# Nanobody replacements against dihydroneopterin aldolase

The nanobody covers a mostly helical surface of dihydroneopterin aldolase from Spirochaetaceae, where hydrophobic side chains lie among polar and acidic ones. Everything said here about binding, both structures and outcomes, comes from computation rather than measurement.

Target sequence: MRGTTGFRDQEVSCIIGVRPAERQAEQPLVVDLAMEYDFSRAAARDDLADAVDYSAVARLVADHLRESRYGLLEAAAVGVASLITTSYPVVRRVIVELRKPRAMSGSAVSYVRFDTAQE

Starting nanobody: QVQLQESGGGLVQAGGSLRLSCAASGRISSTYPMGWFRQAPGKEREFVAAITYSPGGAKYVDSVKGRFTISRDNSKNTVYLEMNSLKPEDTAVYYCGAPRRPPFDIGGLENYDYWGQGTQVTVSS

Computed backbone of the complex, before any changes:
């Protein structure tokens, strides 16, 4: 019984980007995260211990992004995905989307999307 | 610059226990995994145990399961290896390692970039 949990629109103020101005000042980085795992135990027992705690995951992701000061969005997305899959072994698939809403002029939003199922 | 310092090694009789510590200093994220490896004389360095941010993210080599426990104190950037029921085969220099970036395999030796100087564990019969 596979299902997906996660969150949308988590905003993290962090160092992200390779340009000199980006290395000197934090900017918003917006995170969408989806985690796929087998819901059978959580659904049968209705016990938080059998579920992935997406609030705890959101805190982990925010701490990671603040501390890591990534340059490339690609590196950040892969780093977040590897961190989740190793910290929560029951998670079979992670989809991470990172958006930089302030990185481009106008209404364009640069982004990256990484899906661990692409093997 | 990242520095790792192991401690807690020593001489112990078979069946005994030791607790190793690894203190990390420098720019290292508490969200990154840390691992213990060991190298016996004449052998290659081998994986022992690794831990991620969450205690549920621990991985062990089969030969130490049930005897060794890895744990982490994130407030001190310190990782511990509690070794029980020690055997002469556990005799080795124990190294603490940390990666530059989160790997998909926390037990892979090739994914670790920073190393301590090691601490000797000797288990006598």
């Amino acid at each position: 019984m596979r299902g997906t949990t996660g969150f949308r629109d988590q905003e993290v103020s962090c160092i992200i980007g390779v340009r000199p101005a980006e290395r000197q000042a934090e900017q918003p980085l917006v995170v969408d995260l989806a985690m796929e795992y087998d819901f059978s135990r959580a659904a049968a027992r209705d016990d938080l211990a059998d579920a992935v705690d997406y609030s705890a995951v959101a805190r982990l992701v925010a701490d990671h992004l603040r501390e890591s000061r990534y340059g490339l969005l690609e590196a950040a997305a892969v780093g977040v995905a590897s961190l989740i899959t190793t910290s929560y072994p029951v998670v079979r698939r992670v989809i991470v989307e990172l958006r930089k809403p302030r990185a481009m002029s106008g209404s364009a939003v640069s982004y990256v999307r990484f899906d661990t199922a692409q093997e | 610059q990242v520095q790792l310092q192991e401690s807690g090694g020593g001489l112990v009789q078979a069946g005994g226990s030791l607790r190793l510590s690894c203190a990390a200093s420098g720019r290292i994220s508490s969200t990154y995994p840390m691992g213990w490896f060991r190298q016996a004389p004449g052998k290659e360095r081998e994986f022992v145990a690794a831990i991620t941010y969450s205690p549920g993210g621990a991985k062990y080599v089969d030969s130490v399961k049930g005897r060794f426990t890895i744990s982490r104190d994130n407030s001190k950037n310190t990782v511990y290896l509690e070794m029980n029921s020690l055997k002469p085969e556990d005799t080795a220099v124990y190294y603490c390692g940390a990666p530059r970036r989160p790997p998909f395999d926390i037990g892979g030796l090739e994914n670790y970039d920073y190393w301590g100087q090691g601490t000797q564990v000797t288990v006598s019969s």

Numbering is sequential along each chain, not by an antibody scheme. Each round alters the binding loops (CDRs) of the parent sequence, the best nanobody so far.

## Round 1: T31->N

Can an amide replace threonine in CDR1?

Prediction: T31->N is strongly disfavored. Threonine nestles against target L60, D63, H64 and L83 and hydrogen-bonds to H64. Asparagine yields no reliable complex, perhaps because it suits this partly hydrophobic patch poorly.

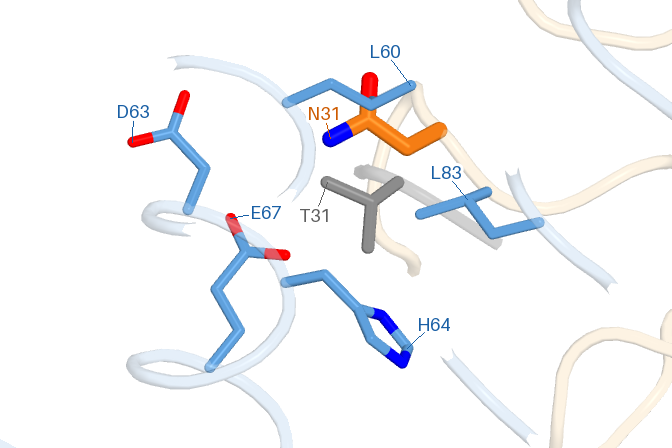
T31->N, with the old side chain gray, the new one orange, and target L60, D63, H64, E67 and L83 blue. Here and below, any dashes link polar atoms that lie close in one sampled model; the text counts only contacts that most of the models share.

## Round 2: T52->Y

How does an aromatic ring fare here in CDR2?

Prediction: T52->Y gives much lower predicted affinity. Threonine touches target T86 and hydrogen-bonds to S87. The tyrosine variant cannot be placed confidently, suggesting too little room for a ring.

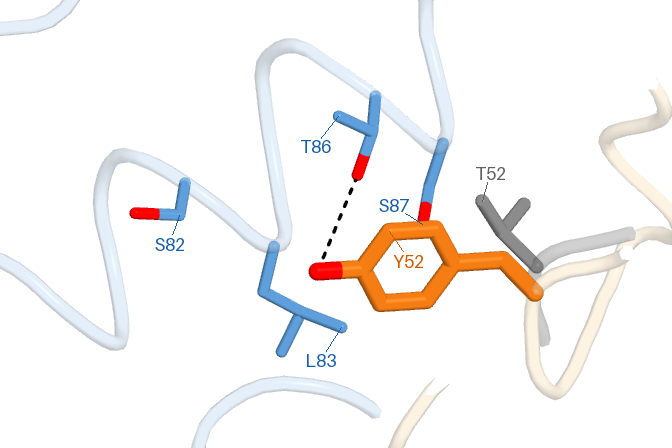
T52->Y beside target S82, L83, T86 and S87.

## Round 3: T52->N/P102->Q

What do amides in CDR2 and CDR3 do?

Prediction: The calculation disfavors T52->N/P102->Q. Binder N52 hydrogen-bonds to target T86 instead of S87. Binder Q102 also bonds to T86 but lacks proline's backbone bond to target S82. Neither replacement can be blamed alone.

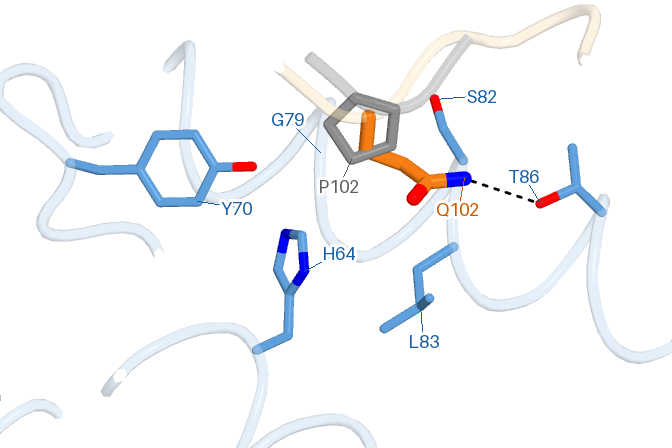
P102->Q among target H64, G79, S82, L83 and T86.

## Round 4: Y32->M

What if a CDR1 ring becomes a flexible chain?

Prediction: Y32->M is predicted to be beneficial and joins the parent sequence. Tyrosine lies against target H64 and hydrogen-bonds to S68, whereas methionine only grazes H64. These contacts do not explain the gain.

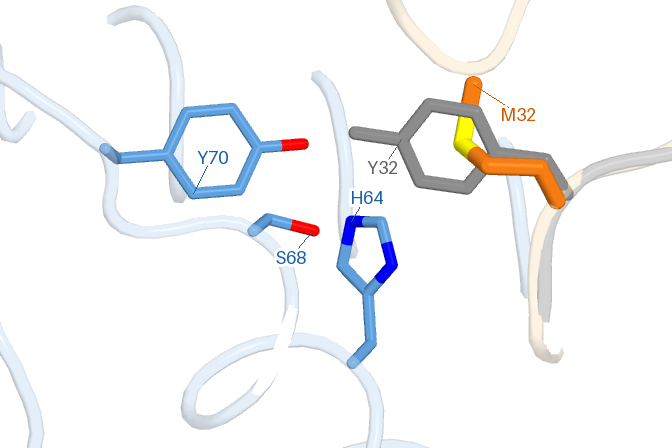
Y32->M near target H64, S68 and Y70.

## Round 5: P102->Y

Can tyrosine take this CDR3 proline's place?

Prediction: P102->Y is predicted to be highly deleterious. Proline fits against target H64, G79 and L83, its backbone bonding to S82. No dependable binding arrangement emerges with tyrosine, which may be too bulky or reshape the loop.

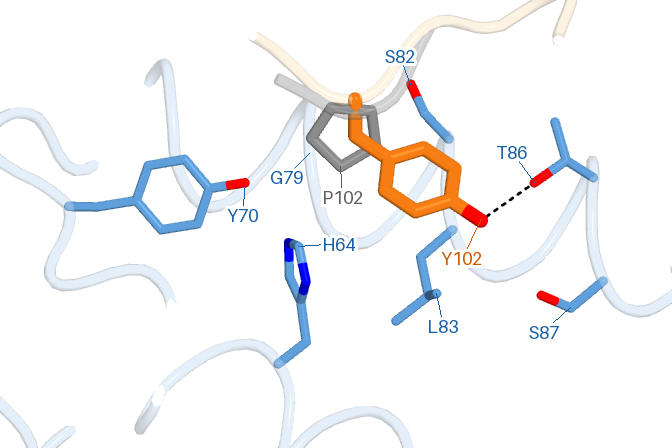
P102->Y facing target H64, G79, S82 and L83.

## Round 6: S29->E

Does an acidic residue suit CDR1?

Prediction: With S29->E, predicted affinity is lower. Serine hydrogen-bonds to target E67. Glutamate bonds to target S68 instead but stays against E67, where like charges may repel. Binder P102 also loses its backbone bond to target S82.

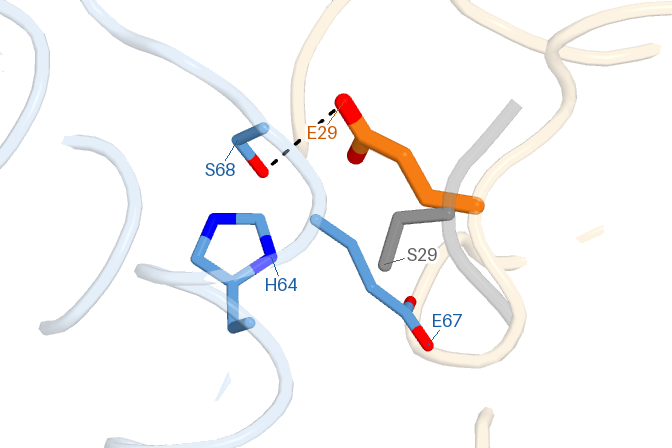
S29->E beside target H64, E67 and S68.

## Round 7: F104->L

Can leucine stand in for phenylalanine in CDR3?

Prediction: F104->L is disfavored by the calculation. The ring covers target V78, A81, S82 and F114. Leucine misses V78, and several contacts shift elsewhere. The smaller side chain probably fills this patch less well.

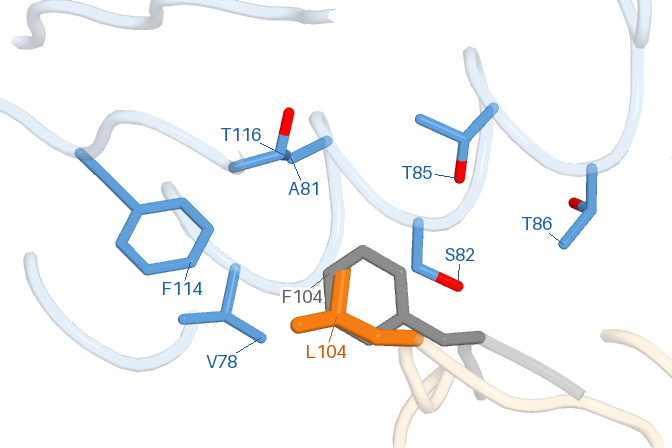
F104->L against target V78, A81, S82 and F114.

## Round 8: R27->Q

What follows from removing a positive charge in CDR1?

Prediction: R27->Q is predicted to be neutral and is not kept. Arginine sits near the like-charged target R69, while glutamine makes no lasting contact. Any repulsion relieved seems unimportant.

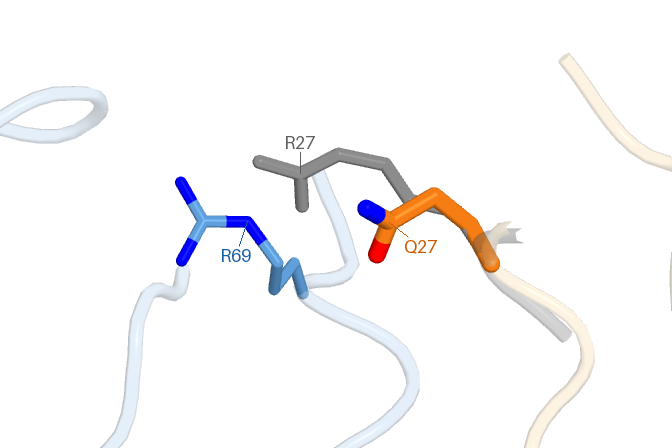
R27->Q near target R69.

## Round 9: S30->N/P103->R

How do longer polar side chains fare in CDR1 and CDR3?

Prediction: S30->N/P103->R sharply lowers predicted affinity. Binder S30 hydrogen-bonds to target E67 through backbone and side chain, but N30 hardly reaches it. Binder position 103 skims target S82 and T86 either way. The lost bonds are a plausible, unisolated cause.

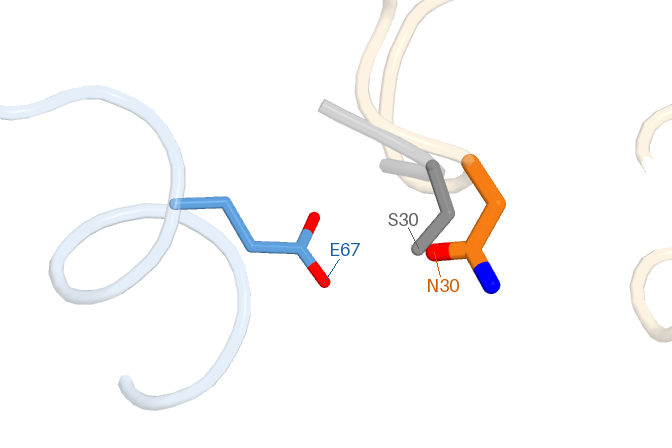
S30->N beside target E67.

## Round 10: S54->T/G56->L

What does added bulk do in CDR2?

Prediction: S54->T/G56->L is favored, and both replacements are carried forward. Binder S54 has no stable contact, whereas T54 hydrogen-bonds to the target S87 backbone and rests against Y88. Binder L56, like glycine, only brushes target S87 and P89. The contacts point toward threonine, but the gain belongs to the pair.

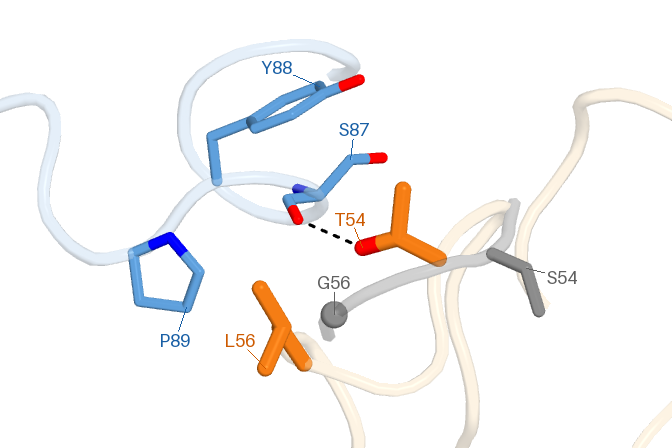
S54->T/G56->L near target S87, Y88 and P89.

## Round 11: T31->Y

Does tyrosine suit this CDR1 position?

Prediction: The calculation strongly disfavors T31->Y. Tyrosine hydrogen-bonds to target D63 and reaches E67, but abandons H64. Binder S30 loses both bonds to target E67, and binder T54 leaves target Y88, suggesting that the ring displaces the loops.

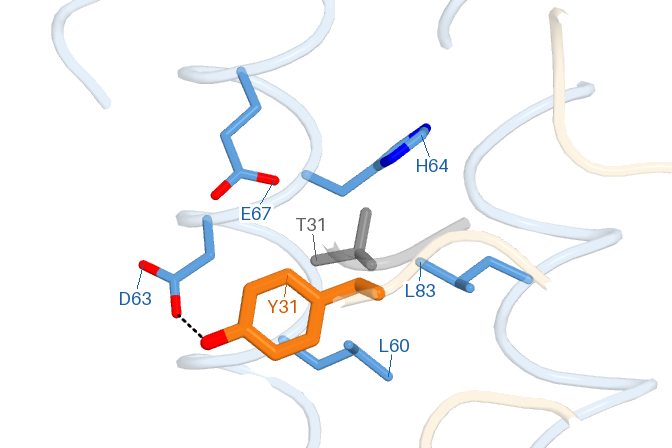
T31->Y among target L60, D63, H64 and E67.

## Round 12: M32->Y/I106->W

What happens with aromatic residues in CDR1 and CDR3 together?

Prediction: M32->Y/I106->W is predicted to be severely deleterious. In the parent sequence, M32 grazes target H64 and I106 leans on target T86. The variant has no trustworthy placement. Undoing round 4 may contribute, as may tryptophan's bulk.

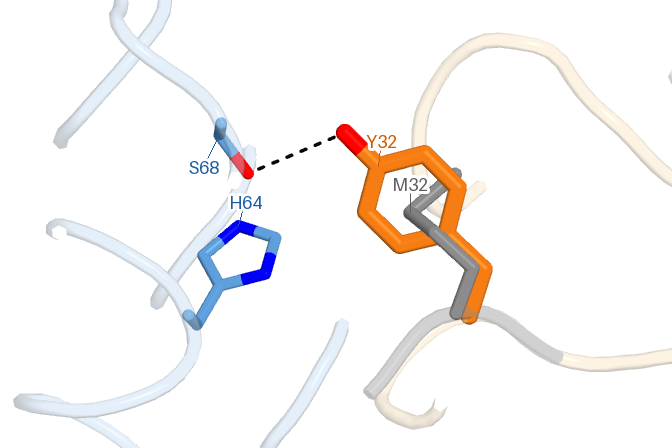
M32->Y near target H64 and S68.

## Round 13: P103->V

Can valine replace this proline in CDR3?

Prediction: P103->V lowers predicted affinity. Both residues make only glancing contact with target S82 and T86, but binder P102 loses its contact with target L83. Proline's rigidity may help position its neighbor.

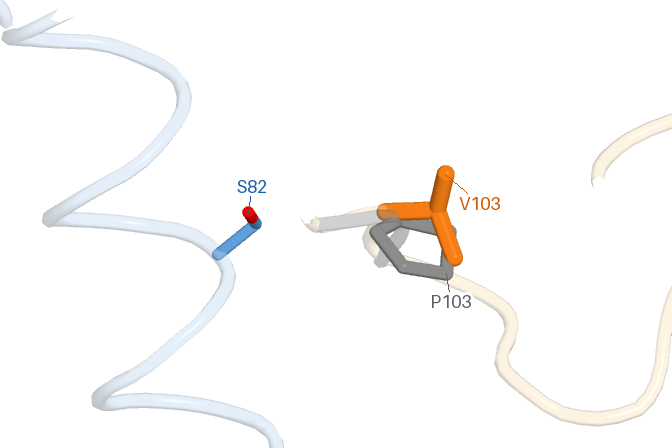
P103->V beside target S82.

## Round 14: T52->S

What does removing a methyl group do in CDR2?

Prediction: T52->S gives higher predicted affinity and enters the parent sequence. Threonine here lies against target T86 and S87; serine keeps both contacts and hydrogen-bonds to each. Binder P33 gains contact with target L83, binder Y53 adds a backbone bond to target S87, and binder F104 trades target V78 for T85. The smaller residue may allow closer seating.

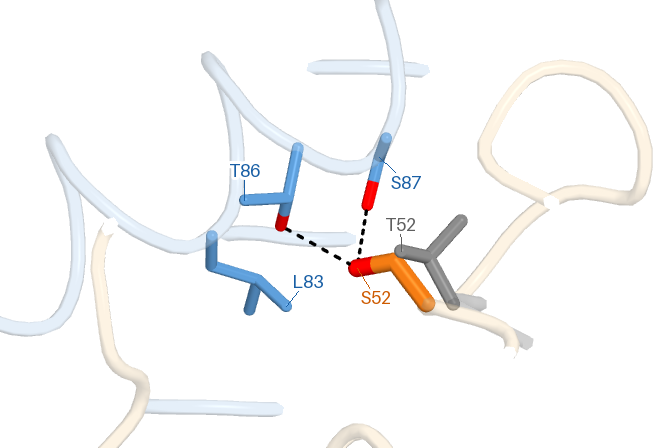
T52->S beside target L83, T86 and S87.

## Round 15: P103->V/F104->L

How do two adjacent aliphatic replacements behave in CDR3?

Prediction: P103->V/F104->L is disfavored, as each is separately. Binder position 103 stays peripheral, while L104 retains target S82 and T85 but loses A81, F114 and T116. Binder P102 also loses its backbone bond to target S82. Reduced packing probably contributes.

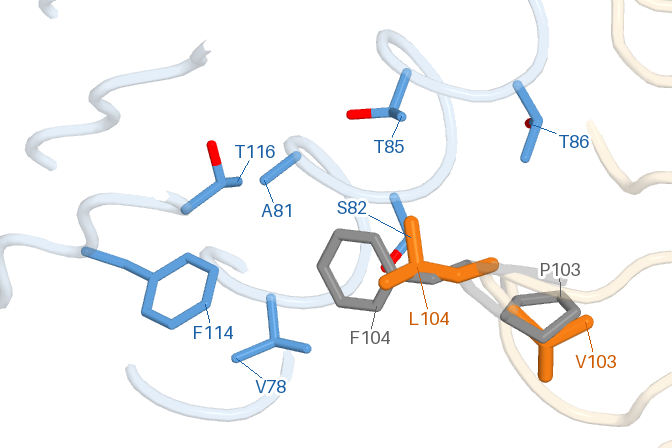
P103->V/F104->L facing target A81, S82, T85, F114 and T116.

## Round 16: T31->Y/P33->V

What if tyrosine enters CDR1 as a proline leaves?

Prediction: For T31->Y/P33->V, predicted affinity is much lower. Binder Y31 touches more residues than threonine but lacks the hydrogen bond to target H64. Binder V33 loses proline's contact with target L83. As in round 11, binder S30 loses its bonds to target E67, which implicates tyrosine.

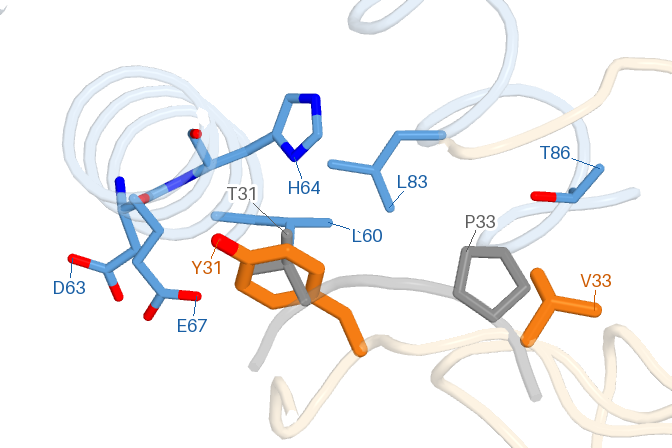
T31->Y/P33->V near target L60, D63, H64, E67 and L83.

## Round 17: Y53->R

Does a positive charge suit CDR2?

Prediction: Y53->R is heavily disfavored. Arginine keeps tyrosine's contact with target L60 and forms a salt bridge with D63, but the backbone bond to S87 disappears. Binder P33, S52 and T54 lose packing against target L83, T86 and Y88, respectively. Reaching the acid may pull the loop out of place.

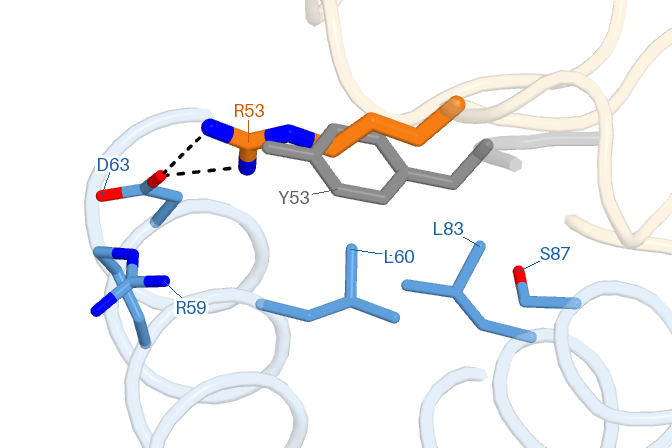
Y53->R among target R59, L60, D63, L83 and S87.

## The final design

The best design carries Y32->M/T52->S/S54->T/G56->L, and its predicted affinity is much higher than that of the starting nanobody.

Final sequence: QVQLQESGGGLVQAGGSLRLSCAASGRISSTMPMGWFRQAPGKEREFVAAISYTPLGAKYVDSVKGRFTISRDNSKNTVYLEMNSLKPEDTAVYYCGAPRRPPFDIGGLENYDYWGQGTQVTVSS

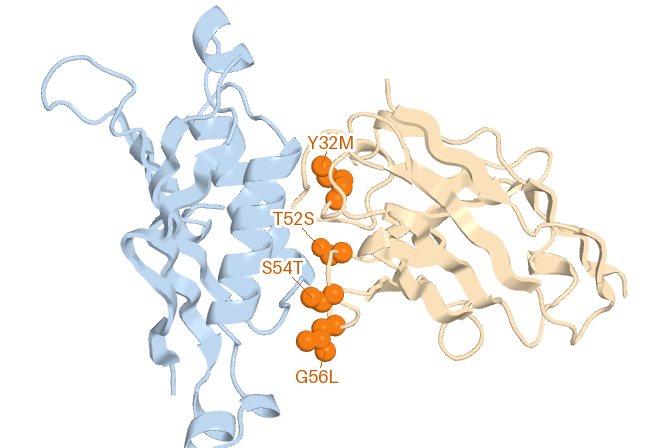
The final complex, with the target pale blue, the binder pale orange, and side chains that differ from the start as orange spheres.

## What this target wants from a binder

In CDR1, the predictions favor small hydroxyl residues: S29 and S30 to hydrogen-bond to target E67, and T31 to bond to target H64 while touching L60 and D63. Binder P33 meets target L83, and methionine is preferred to tyrosine at binder position 32, for unclear reasons.

In CDR2, they favor a small hydrogen-bonding S52 against target T86 and S87, an aromatic Y53 on target L60, and T54, introduced together with L56, against target S87 and Y88.

In CDR3, they favor rigid prolines at 102 and 103 and an aromatic F104 over the patch around target A81 and F114, with binder I106 retained against target T86.

The calculations argue against tyrosine at binder positions 31, 52 and 102, asparagine at 31, glutamate at 29 and arginine at 53. An added hydrogen bond or salt bridge appears to be a poor trade when it disturbs the existing fit along the target's helices.